# Editing a minibinder against a Microvirga DNA polymerase

The target is a DNA-directed DNA polymerase from Microvirga, or possibly one domain of it.

Target sequence: MKPEDRYVVIDVETAQSYDHIIEIAAVEVIGGAISPRSFVRRVKPRSAMSPFCYAVHRISLAAVKDEPYFENVVHDLIDYVGDDTIVAHNYAYEYNTLKREFERAARPTYPRERFFCTMALAKRSGLPGKLRQACSQAGISIAHLRAEHDALNDALLAAHLFLKLGLTENKS

Starting binder: QVDSSQEEDMRVNLRMVRMMNAFMRKLAATDDPEERQRIRQKYLAALEKEKPYLEPYTFKALEVIILVDNFEEFTPEEFFRLAQ

Computed backbone of the complex, before any changes:
Amino acid sequence: MKPEDRYVVIDVETAQSYDHIIEIAAVEVIGGAISPRSFVRRVKPRSAMSPFCYAVHRISLAAVKDEPYFENVVHDLIDYVGDDTIVAHNYAYEYNTLKREFERAARPTYPRERFFCTMALAKRSGLPGKLRQACSQAGISIAHLRAEHDALNDALLAAHLFLKLGLTENKS
Amino acid sequence: QVDSSQEEDMRVNLRMVRMMNAFMRKLAATDDPEERQRIRQKYLAALEKEKPYLEPYTFKALEVIILVDNFEEFTPEEFFRLAQ
Repeated sequence: MKPEDRYVVIDVETAQSYDHIIEIAAVEVIGGAISPRSFVRRVKPRSAMSPFCYAVHRISLAAVKDEPYFENVVHDLIDYVGDDTIVAHNYAYEYNTLKREFERAARPTYPRERFFCTMALAKRSGLPGKLRQACSQAGISIAHLRAEHDALNDALLAAHLFLKLGLTENKS
Repeated sequence: QVDSSQEEDMRVNLRMVRMMNAFMRKLAATDDPEERQRIRQKYLAALEKEKPYLEPYTFKALEVIILVDNFEEFTPEEFFRLAQ
């Protein structure tokens, strides 16, 4: 991974496992740094809320009742992401969720090869797979974070993990 | 390709969603306090088996969801206090 390239770190929170985005964040990493420009949207899902998903992120359907549907957000997301590598922690979650939402919105999906997984990176670096454990063991502070997940905080954690571990190409 | 830990995470997520959906459906199907208590105890025991696969906060949040009606009405602070 080259430090001068642009990467977009994505995290989603969903109303159902691997489906129906309720919150999405995208964080730009460019020139070896996290950009101050982020993309954060809440979305009104077209599904019921899984109690398990609610336990993870604590975002209720009531909290998003006035938010746009995903098809009304997707164009802005496409513009922010561009053609660059998409970074995600446990990328299969974002890949499958985005695939389903893009298909419902009649948009071309991102192929699997666009994705770089920070969970896989953490594991081959000798760290735990779970995001907060990996960050804590890597020396990335998590003490200030709320216990529930949110998309922006998790995208920022994955971005920090990516920067700390993903720039090891300089071994020569 | 999805590695084996990503496959495990998917399986845990799907299992937990199905478990919690079944809990909510069974609890809603009866007004009998004894049957509701049996359902709650059954699902608390099932949740305990999943504890190694869950973040501590998520596990506590699920305990509250099993024990408390109208869980969606609590703030994170109220929810966390109930999980004490």

Every structure and binding effect described here is a computational prediction, and none has been measured.

## Step 1: Leucine in place of Gln6, tyrosine in place of Leu62

In the starting binder, our first parent sequence, Gln6 on helix 1 rests against the target's Tyr91, and Leu62 on helix 3 meets the target's Phe52 and Ala55. With leucine and tyrosine in their places, the binder is predicted to grip far more loosely.

The variant has no reliable placement on the target. Tyrosine may be too large for the space Leu62 fills, but either edit could be responsible. Neither is kept.

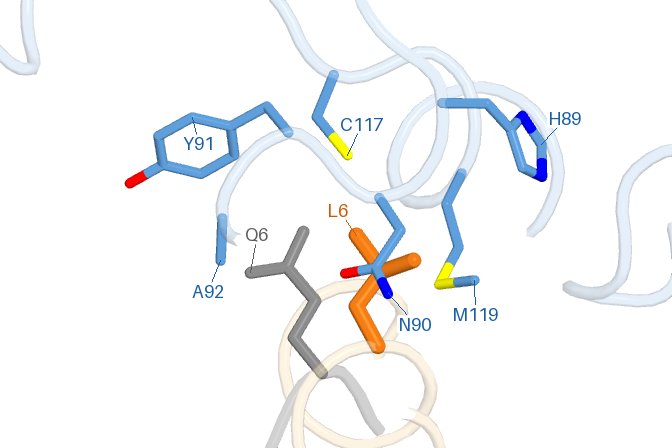
Leucine in place of Gln6, laid onto the parent's pose near target Tyr91 and Ala92, with the old side chain gray, the new one orange and target residues blue. In every panel, a dashed line is a polar contact in that particular model; the text counts only contacts that most of the models share.

## Step 2: Arginine in place of Ala61

Ala61, on binder helix 3, touches the target's Ala55. Putting arginine there leaves predicted binding about where it was.

The longer side chain keeps that contact and reaches the target's Arg58, bringing two positive charges together. Meanwhile, binder Tyr57 loses its hydrogen bond and packing with Arg58. Gains and losses plausibly cancel, and the parent sequence keeps alanine.

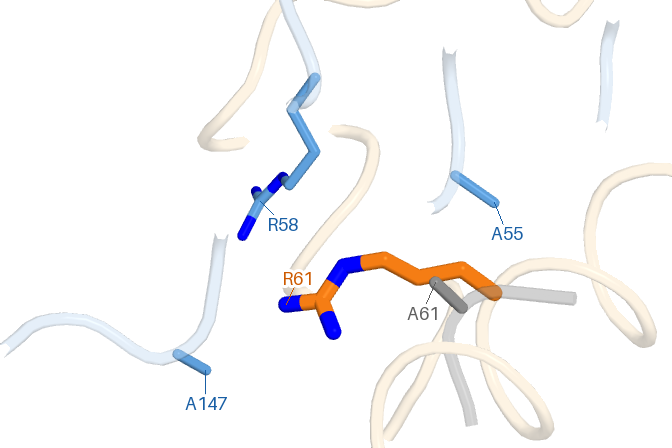
Arginine in place of Ala61, with target Ala55, Arg58 and Ala147.

## Step 3: Tyrosine in place of Ile65

One turn along helix 3, Ile65 lies against the target's Pro51 and Ala55. In this binder, tyrosine is predicted to be highly detrimental to binding.

No dependable bound structure emerges. These small target residues sit on a helix and probably leave room for a compact hydrophobic group but not a long aromatic one. Isoleucine stays.

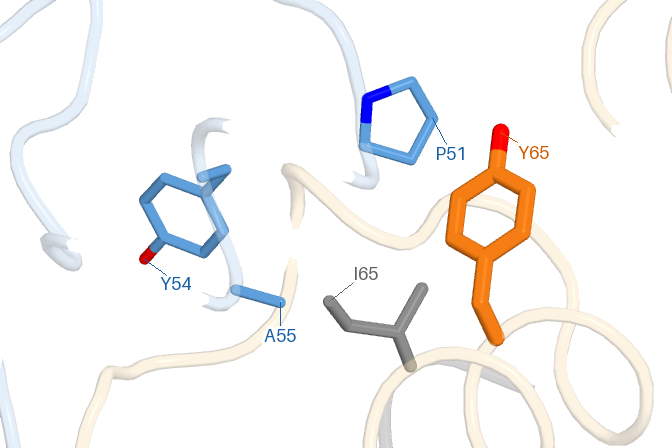
Tyrosine in place of Ile65, with target Pro51, Tyr54 and Ala55.

## Step 4: Tyrosine in place of Glu55, glutamate in place of Tyr57

The binder's loop residue Glu55 hydrogen-bonds to target His149. Tyr57, on helix 3, hydrogen-bonds to target Arg58 and lies against it, along with target Ala147 and Glu148. The computed verdict on exchanging the two side chains is unfavorable.

How this variant would dock is uncertain. Disrupting both sets of contacts could explain the decline, though their shares cannot be separated. The exchange is dropped.

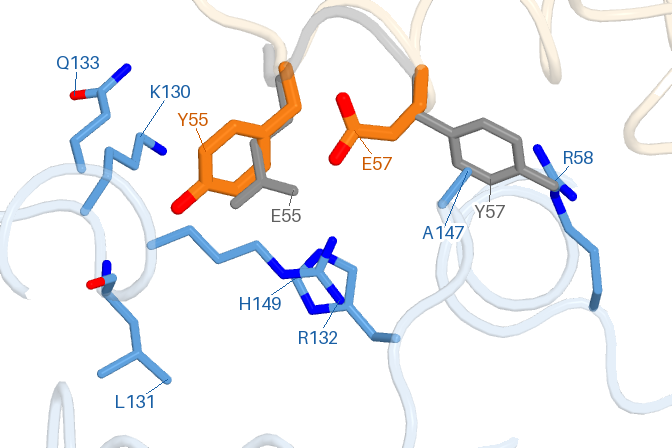
Tyrosine in place of Glu55 and glutamate in place of Tyr57, with target residues including Arg58, Lys130, Ala147 and His149.

## Step 5: Valine in place of Glu72

Glu72 sits in a binder loop and leans on the target's Tyr54. Relative to the parent sequence, valine here is expected to be detrimental to binding.

The prediction does not settle on a binding arrangement. Short, branched valine may fail to reach the ring or may reshape the loop. Glutamate remains.

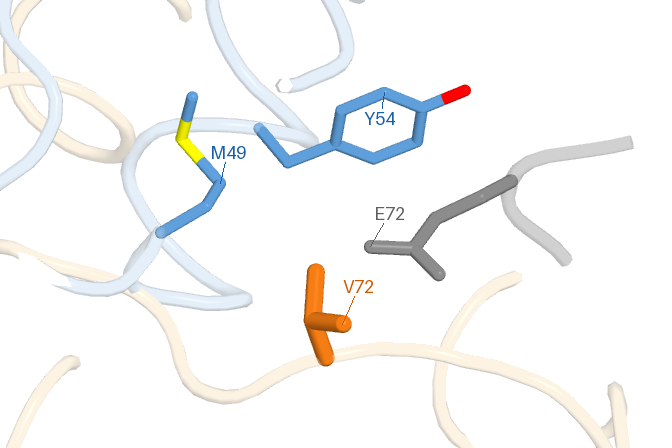
Valine in place of Glu72, laid onto the parent's pose beside target Met49 and Tyr54.

## Step 6: Methionine in place of Asp9, valine in place of Thr58

Asp9 on helix 1 only grazes the target's Tyr18 and Asn90, while Thr58 on helix 3 brushes the target's Phe52, Ala55 and Val56. On this prediction, methionine and valine would together make binding stronger.

Met9 now reaches target Met119, and Val58 settles against target Val56. Binder Tyr57 shifts from target Arg58 to Val56, bonding to its backbone, and binder Gln6 gains contact with target Asn90. Both edits trade a lightly used polar group for a hydrophobic one with a nonpolar partner, which likely helps, although neither is tested alone. Both enter the parent sequence.

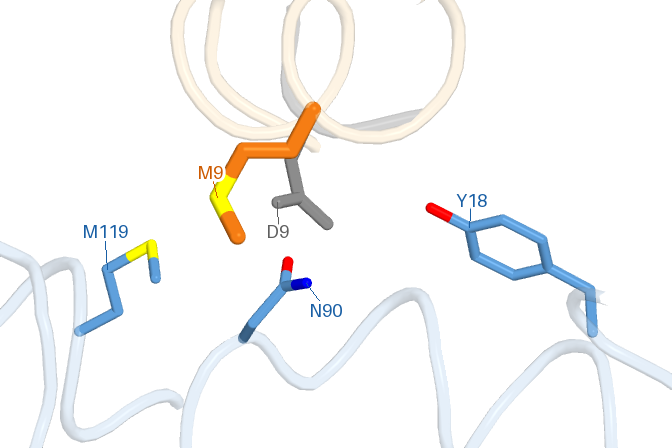
Methionine in place of Asp9, with target Tyr18, Asn90 and Met119.

## Step 7: Arginine in place of Ala61, in the new parent sequence

Binder Ala61 still touches only the target's Ala55. Once arginine replaces it, the binder is predicted to grip more tightly than the parent sequence does.

Arg61 again lies against target Ala55 and Arg58, like charges included, but now also hydrogen-bonds to the Ala55 backbone. Binder Val17 and Val58 gain contacts with target Ser50 and Phe52, respectively. The difference from step 2 may be the added bond, together with the fact that binder Tyr57 no longer has a hold on Arg58 to lose. The same edit can fare differently once its neighbors change, and this time it is kept.

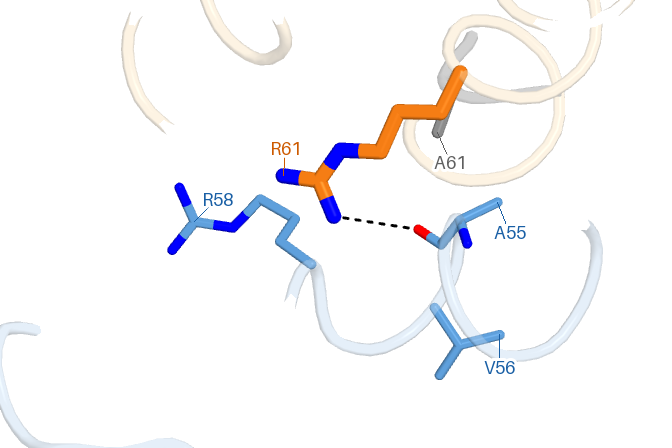
Arginine in place of Ala61, with target Ala55, Val56 and Arg58.

## Step 8: Isoleucine in place of Met10

Met10 on helix 1 lies against the target's Tyr18 and makes a backbone hydrogen bond to it. Isoleucine here is worth a look because it sharply impairs predicted binding.

Ile10 still touches Tyr18, but the hydrogen bond disappears. Binder Gln6 and Tyr57 also let go of target Asn90 and Val56, while binder Glu55 gains a salt bridge to target Lys130. Isoleucine branches close to the backbone, so it may nudge the helix where flexible methionine adapts. Methionine stays.

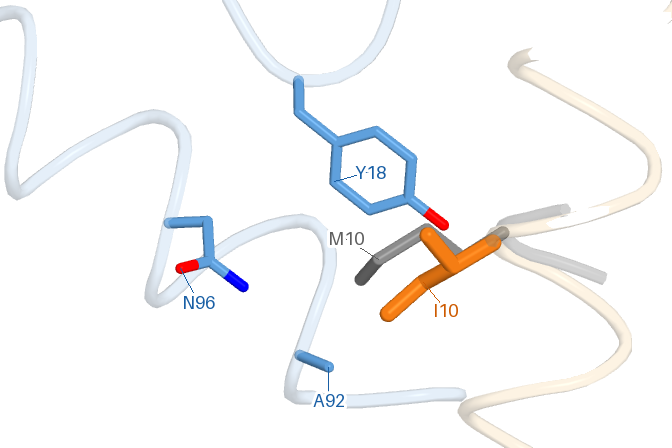
Isoleucine in place of Met10, with target Tyr18, Ala92 and Asn96.

## Step 9: Serine in place of Asn13, lysine in place of Leu54, valine in place of Arg61

Asn13 on helix 1 contacts the target's Tyr18 and Phe52, and the binder's loop residue Leu54 skims that same Phe52. Arg61 holds target Ala55 and Arg58. Applied together, the three edits are predicted to be severely detrimental to binding.

There is no trustworthy complex to inspect. Two contacting side chains shrink and a charge arrives beside an aromatic ring, any of which could hurt. All three are discarded.

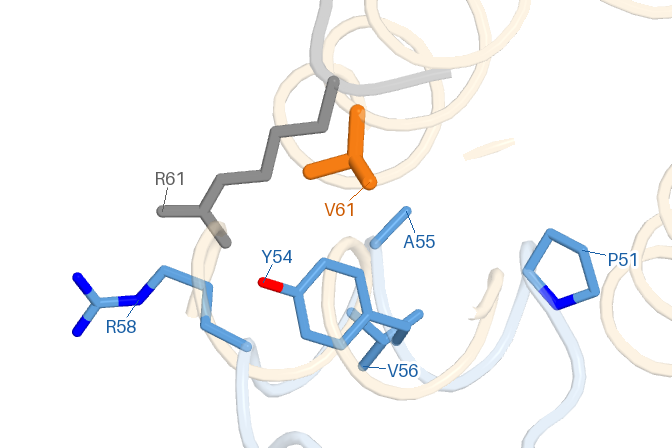
Valine in place of Arg61, laid onto the parent's pose near target Ala55, Val56 and Arg58.

## Step 10: Arginine in place of Leu54

Here the only edit is at binder Leu54, with its light touch on target Phe52. The computed call on arginine is strongly unfavorable.

The variant finds no convincing position, and so faint a contact hardly explains so large a loss. Leucine may support the binder's own fold, or a charge may be unwelcome beside Phe52. The parent sequence is unchanged.

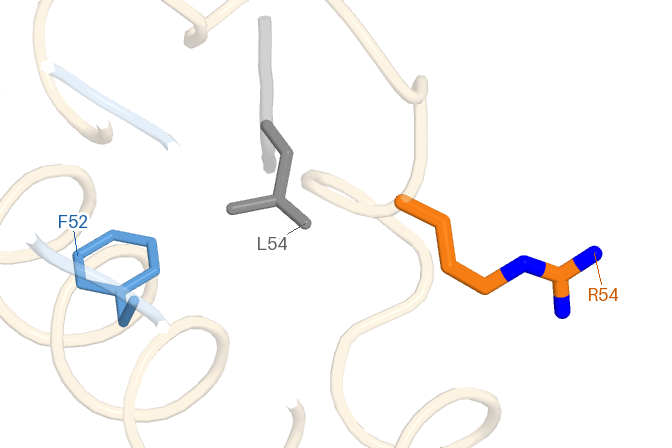
Arginine in place of Leu54, laid onto the parent's pose beside target Phe52.

## Step 11: Aspartate in place of Phe80

Phe80, on binder helix 4, rests against the target's Arg58. Compared with the parent sequence, aspartate is expected to benefit binding.

Asp80 keeps the contact and adds a salt bridge. Elsewhere, binder Gln6 gains contact with target Ala92, and binder Val58 slips off target Phe52. A negative charge suits Arg58 and may also ease its closeness to the binder's Arg61. Aspartate is carried forward.

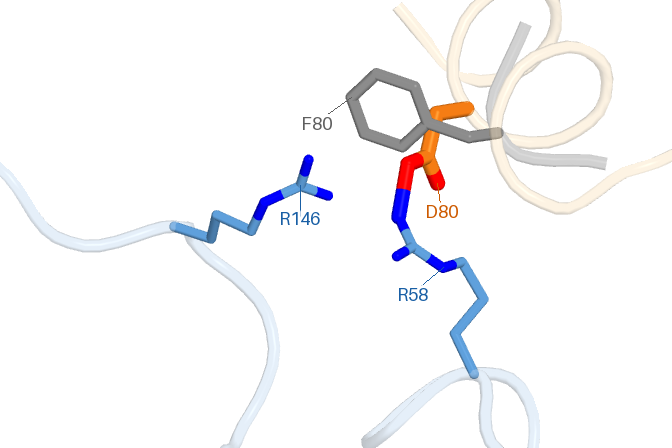
Aspartate in place of Phe80, with target Arg58 and Arg146.

## Step 12: Leucine in place of Val2

Val2, in the binder's opening loop, touches target Ala92. On this prediction, leucine would make binding essentially no different.

Leu2 meets the same alanine. Binder Gln6 trades its packing with target Asn90 and its bond to the Ala92 backbone for a hydrogen bond to Asn90. The extra carbon seems to find nothing new to cover, and valine stays.

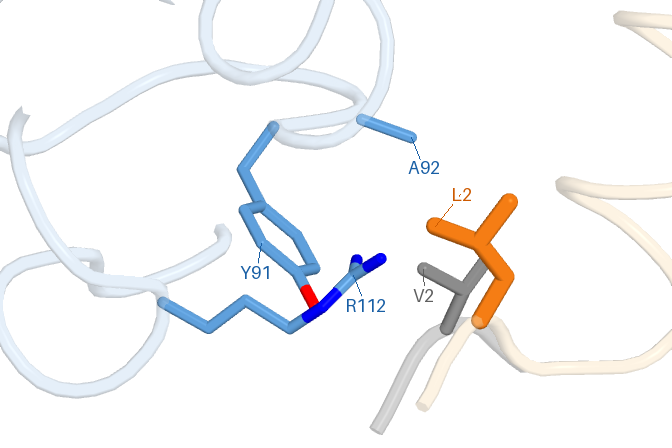
Leucine in place of Val2, with target Tyr91, Ala92 and Arg112.

## Step 13: Aspartate in place of Ser5, proline in place of Leu54, asparagine in place of Asp80

Ser5 on helix 1 hydrogen-bonds to target Lys123, Leu54 now sits against target Phe52, and Asp80 pairs with target Arg58. Once all three edits are made, the modelled grip is far looser.

The bound arrangement is unresolved. Neutral asparagine cannot form the salt bridge, and proline may distort a loop position that was sensitive in step 10, but no edit can be singled out. None is kept.

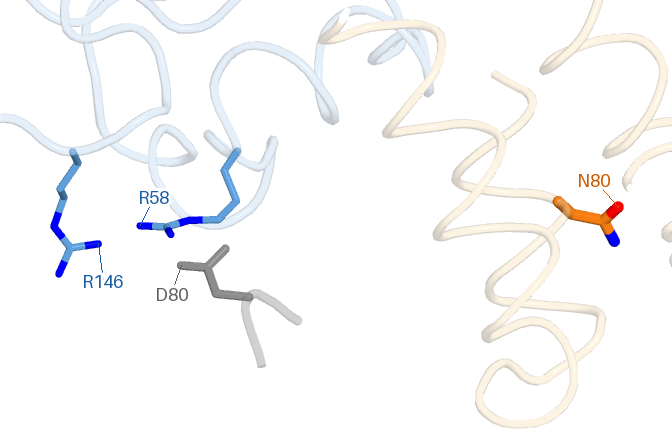
Asparagine in place of Asp80, laid onto the parent's pose near target Arg58 and Arg146.

## Step 14: Tryptophan in place of both Met10 and Arg61

Binder Met10 engages target Tyr18, while binder Arg61 touches target Ala55 and bonds to its backbone. The pair of tryptophans deserves attention because it greatly impairs computed binding.

Trp10 touches target Tyr18 and Trp61 touches target Ala55 and Arg58, but both original hydrogen bonds vanish. Binder Gln6 leaves target Tyr91 and Ala92, while new bonds form from binder Asn13 to target Ser17 and from binder Glu55 to target His149. One or both rings may push the binder into a poorer fit. The pair is dropped.

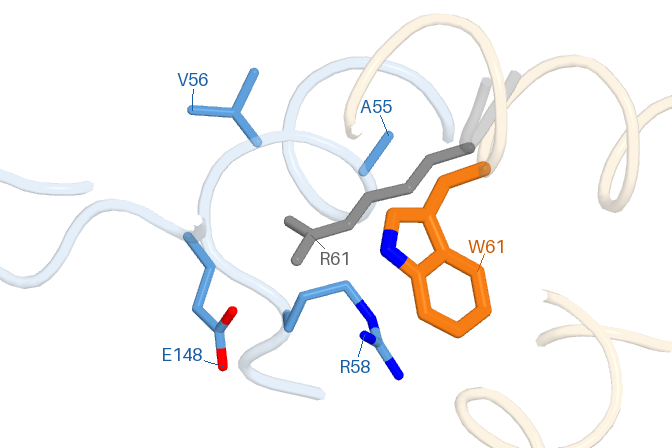
Tryptophan in place of Arg61, with target Ala55, Val56, Arg58 and Glu148.

## Step 15: Asparagine in place of Val17, tyrosine in place of both Phe71 and Phe74

Val17 on helix 1 contacts the target's Ser50 and Phe52. In the binder loop before helix 4, Phe71 lies against target Tyr54, and Phe74 has no consistent partner. In this binder, the three edits are predicted to be beneficial for binding.

Asn17 hydrogen-bonds to the target's Gln16, Ser50 and the backbone of Ser17. Tyr71 spans target Pro51 and Tyr54, while Tyr74 only brushes Tyr54. Along the binder, Asp3 gains a salt bridge to target Lys123, Leu14 meets target Tyr18, and Gln6 moves from target Asn90, Tyr91 and its Ala92 bond to Met119. An amide matched to polar target loops is an appealing explanation, but the credit belongs to the group. All three join the parent sequence.

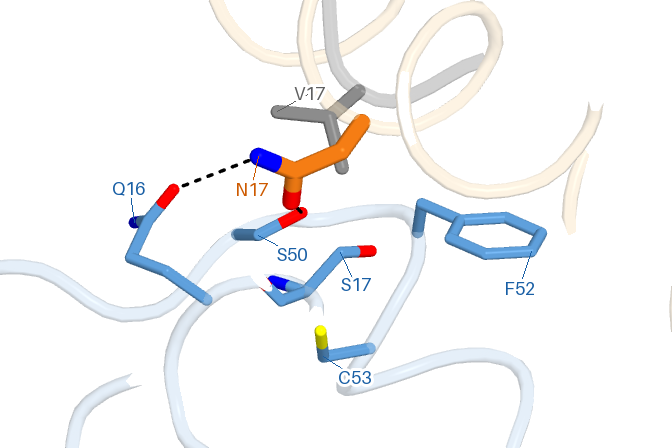
Asparagine in place of Val17, with target Gln16, Ser17, Ser50 and Phe52.

## Step 16: Glutamate in place of Ser5, tyrosine in place of Asn17

Binder Ser5 bonds to target Lys123, and binder Asn17 bonds to target Gln16, Ser17 and Ser50. The computed call on the two edits is neutral.

Glu5 forms a salt bridge with Lys123. Tyr17 covers the same three target residues but bonds only to Gln16. Binder Asn21 loses target Gln16 and Ser50, and binder Val58 loses target Phe52. The new charge pair and packing may simply offset those losses. Neither edit is kept.

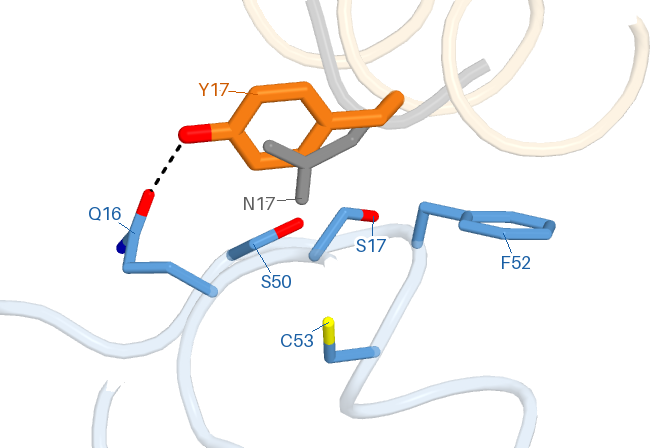
Tyrosine in place of Asn17, with target Gln16, Ser17, Ser50 and Phe52.

## The top-ranked design

The design from step 15 ranks highest, with predicted binding far better than the start's and a confidently modelled interface. It carries Met9, Asn17, Val58, Arg61, Tyr71, Tyr74 and Asp80.

Final binder: QVDSSQEEMMRVNLRMNRMMNAFMRKLAATDDPEERQRIRQKYLAALEKEKPYLEPYVFKRLEVIILVDNYEEYTPEEFDRLAQ

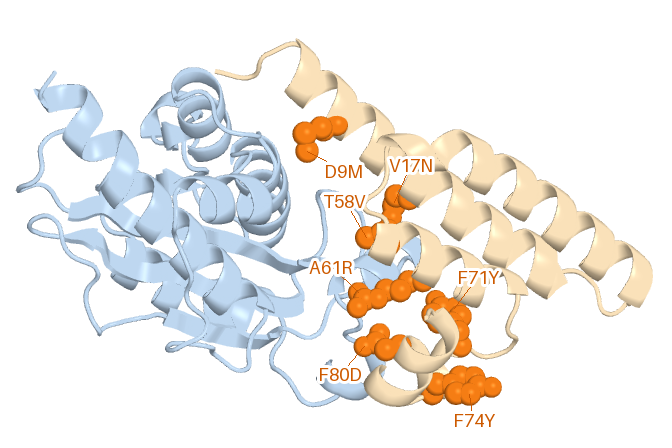
The whole final complex, with the target pale blue, the binder pale orange and side chains that differ from the start as orange spheres.

## What this target wants from a binder

The predictions favor aliphatic side chains over the target helix bearing Pro51, Phe52 and Ala55. Binder Met16, Met20, Met24, Val58, Leu62 and Ile65 provide that cover, with aromatic Tyr71 and Phe79 beside target Tyr54. Flexible methionines at binder positions 9 and 10 meet target Met119 and Tyr18.

Around that core, they favor matched polar partners. The clearest cases, each tested alone, are aspartate at binder position 80 facing target Arg58, and arginine at 61 where it can bond to the target's backbone. Less certain, because it changes only alongside other edits, is a hydrogen-bonding residue at 17 facing target Gln16 and Ser50.

The predictions argue against tyrosine at binder position 65, isoleucine at 10, valine at 72 and giving up leucine at 54. Combined edits also cast suspicion on large rings at 10, 61 and 62. Here they favor hydrophobic side chains that fit closely over ones that merely add bulk.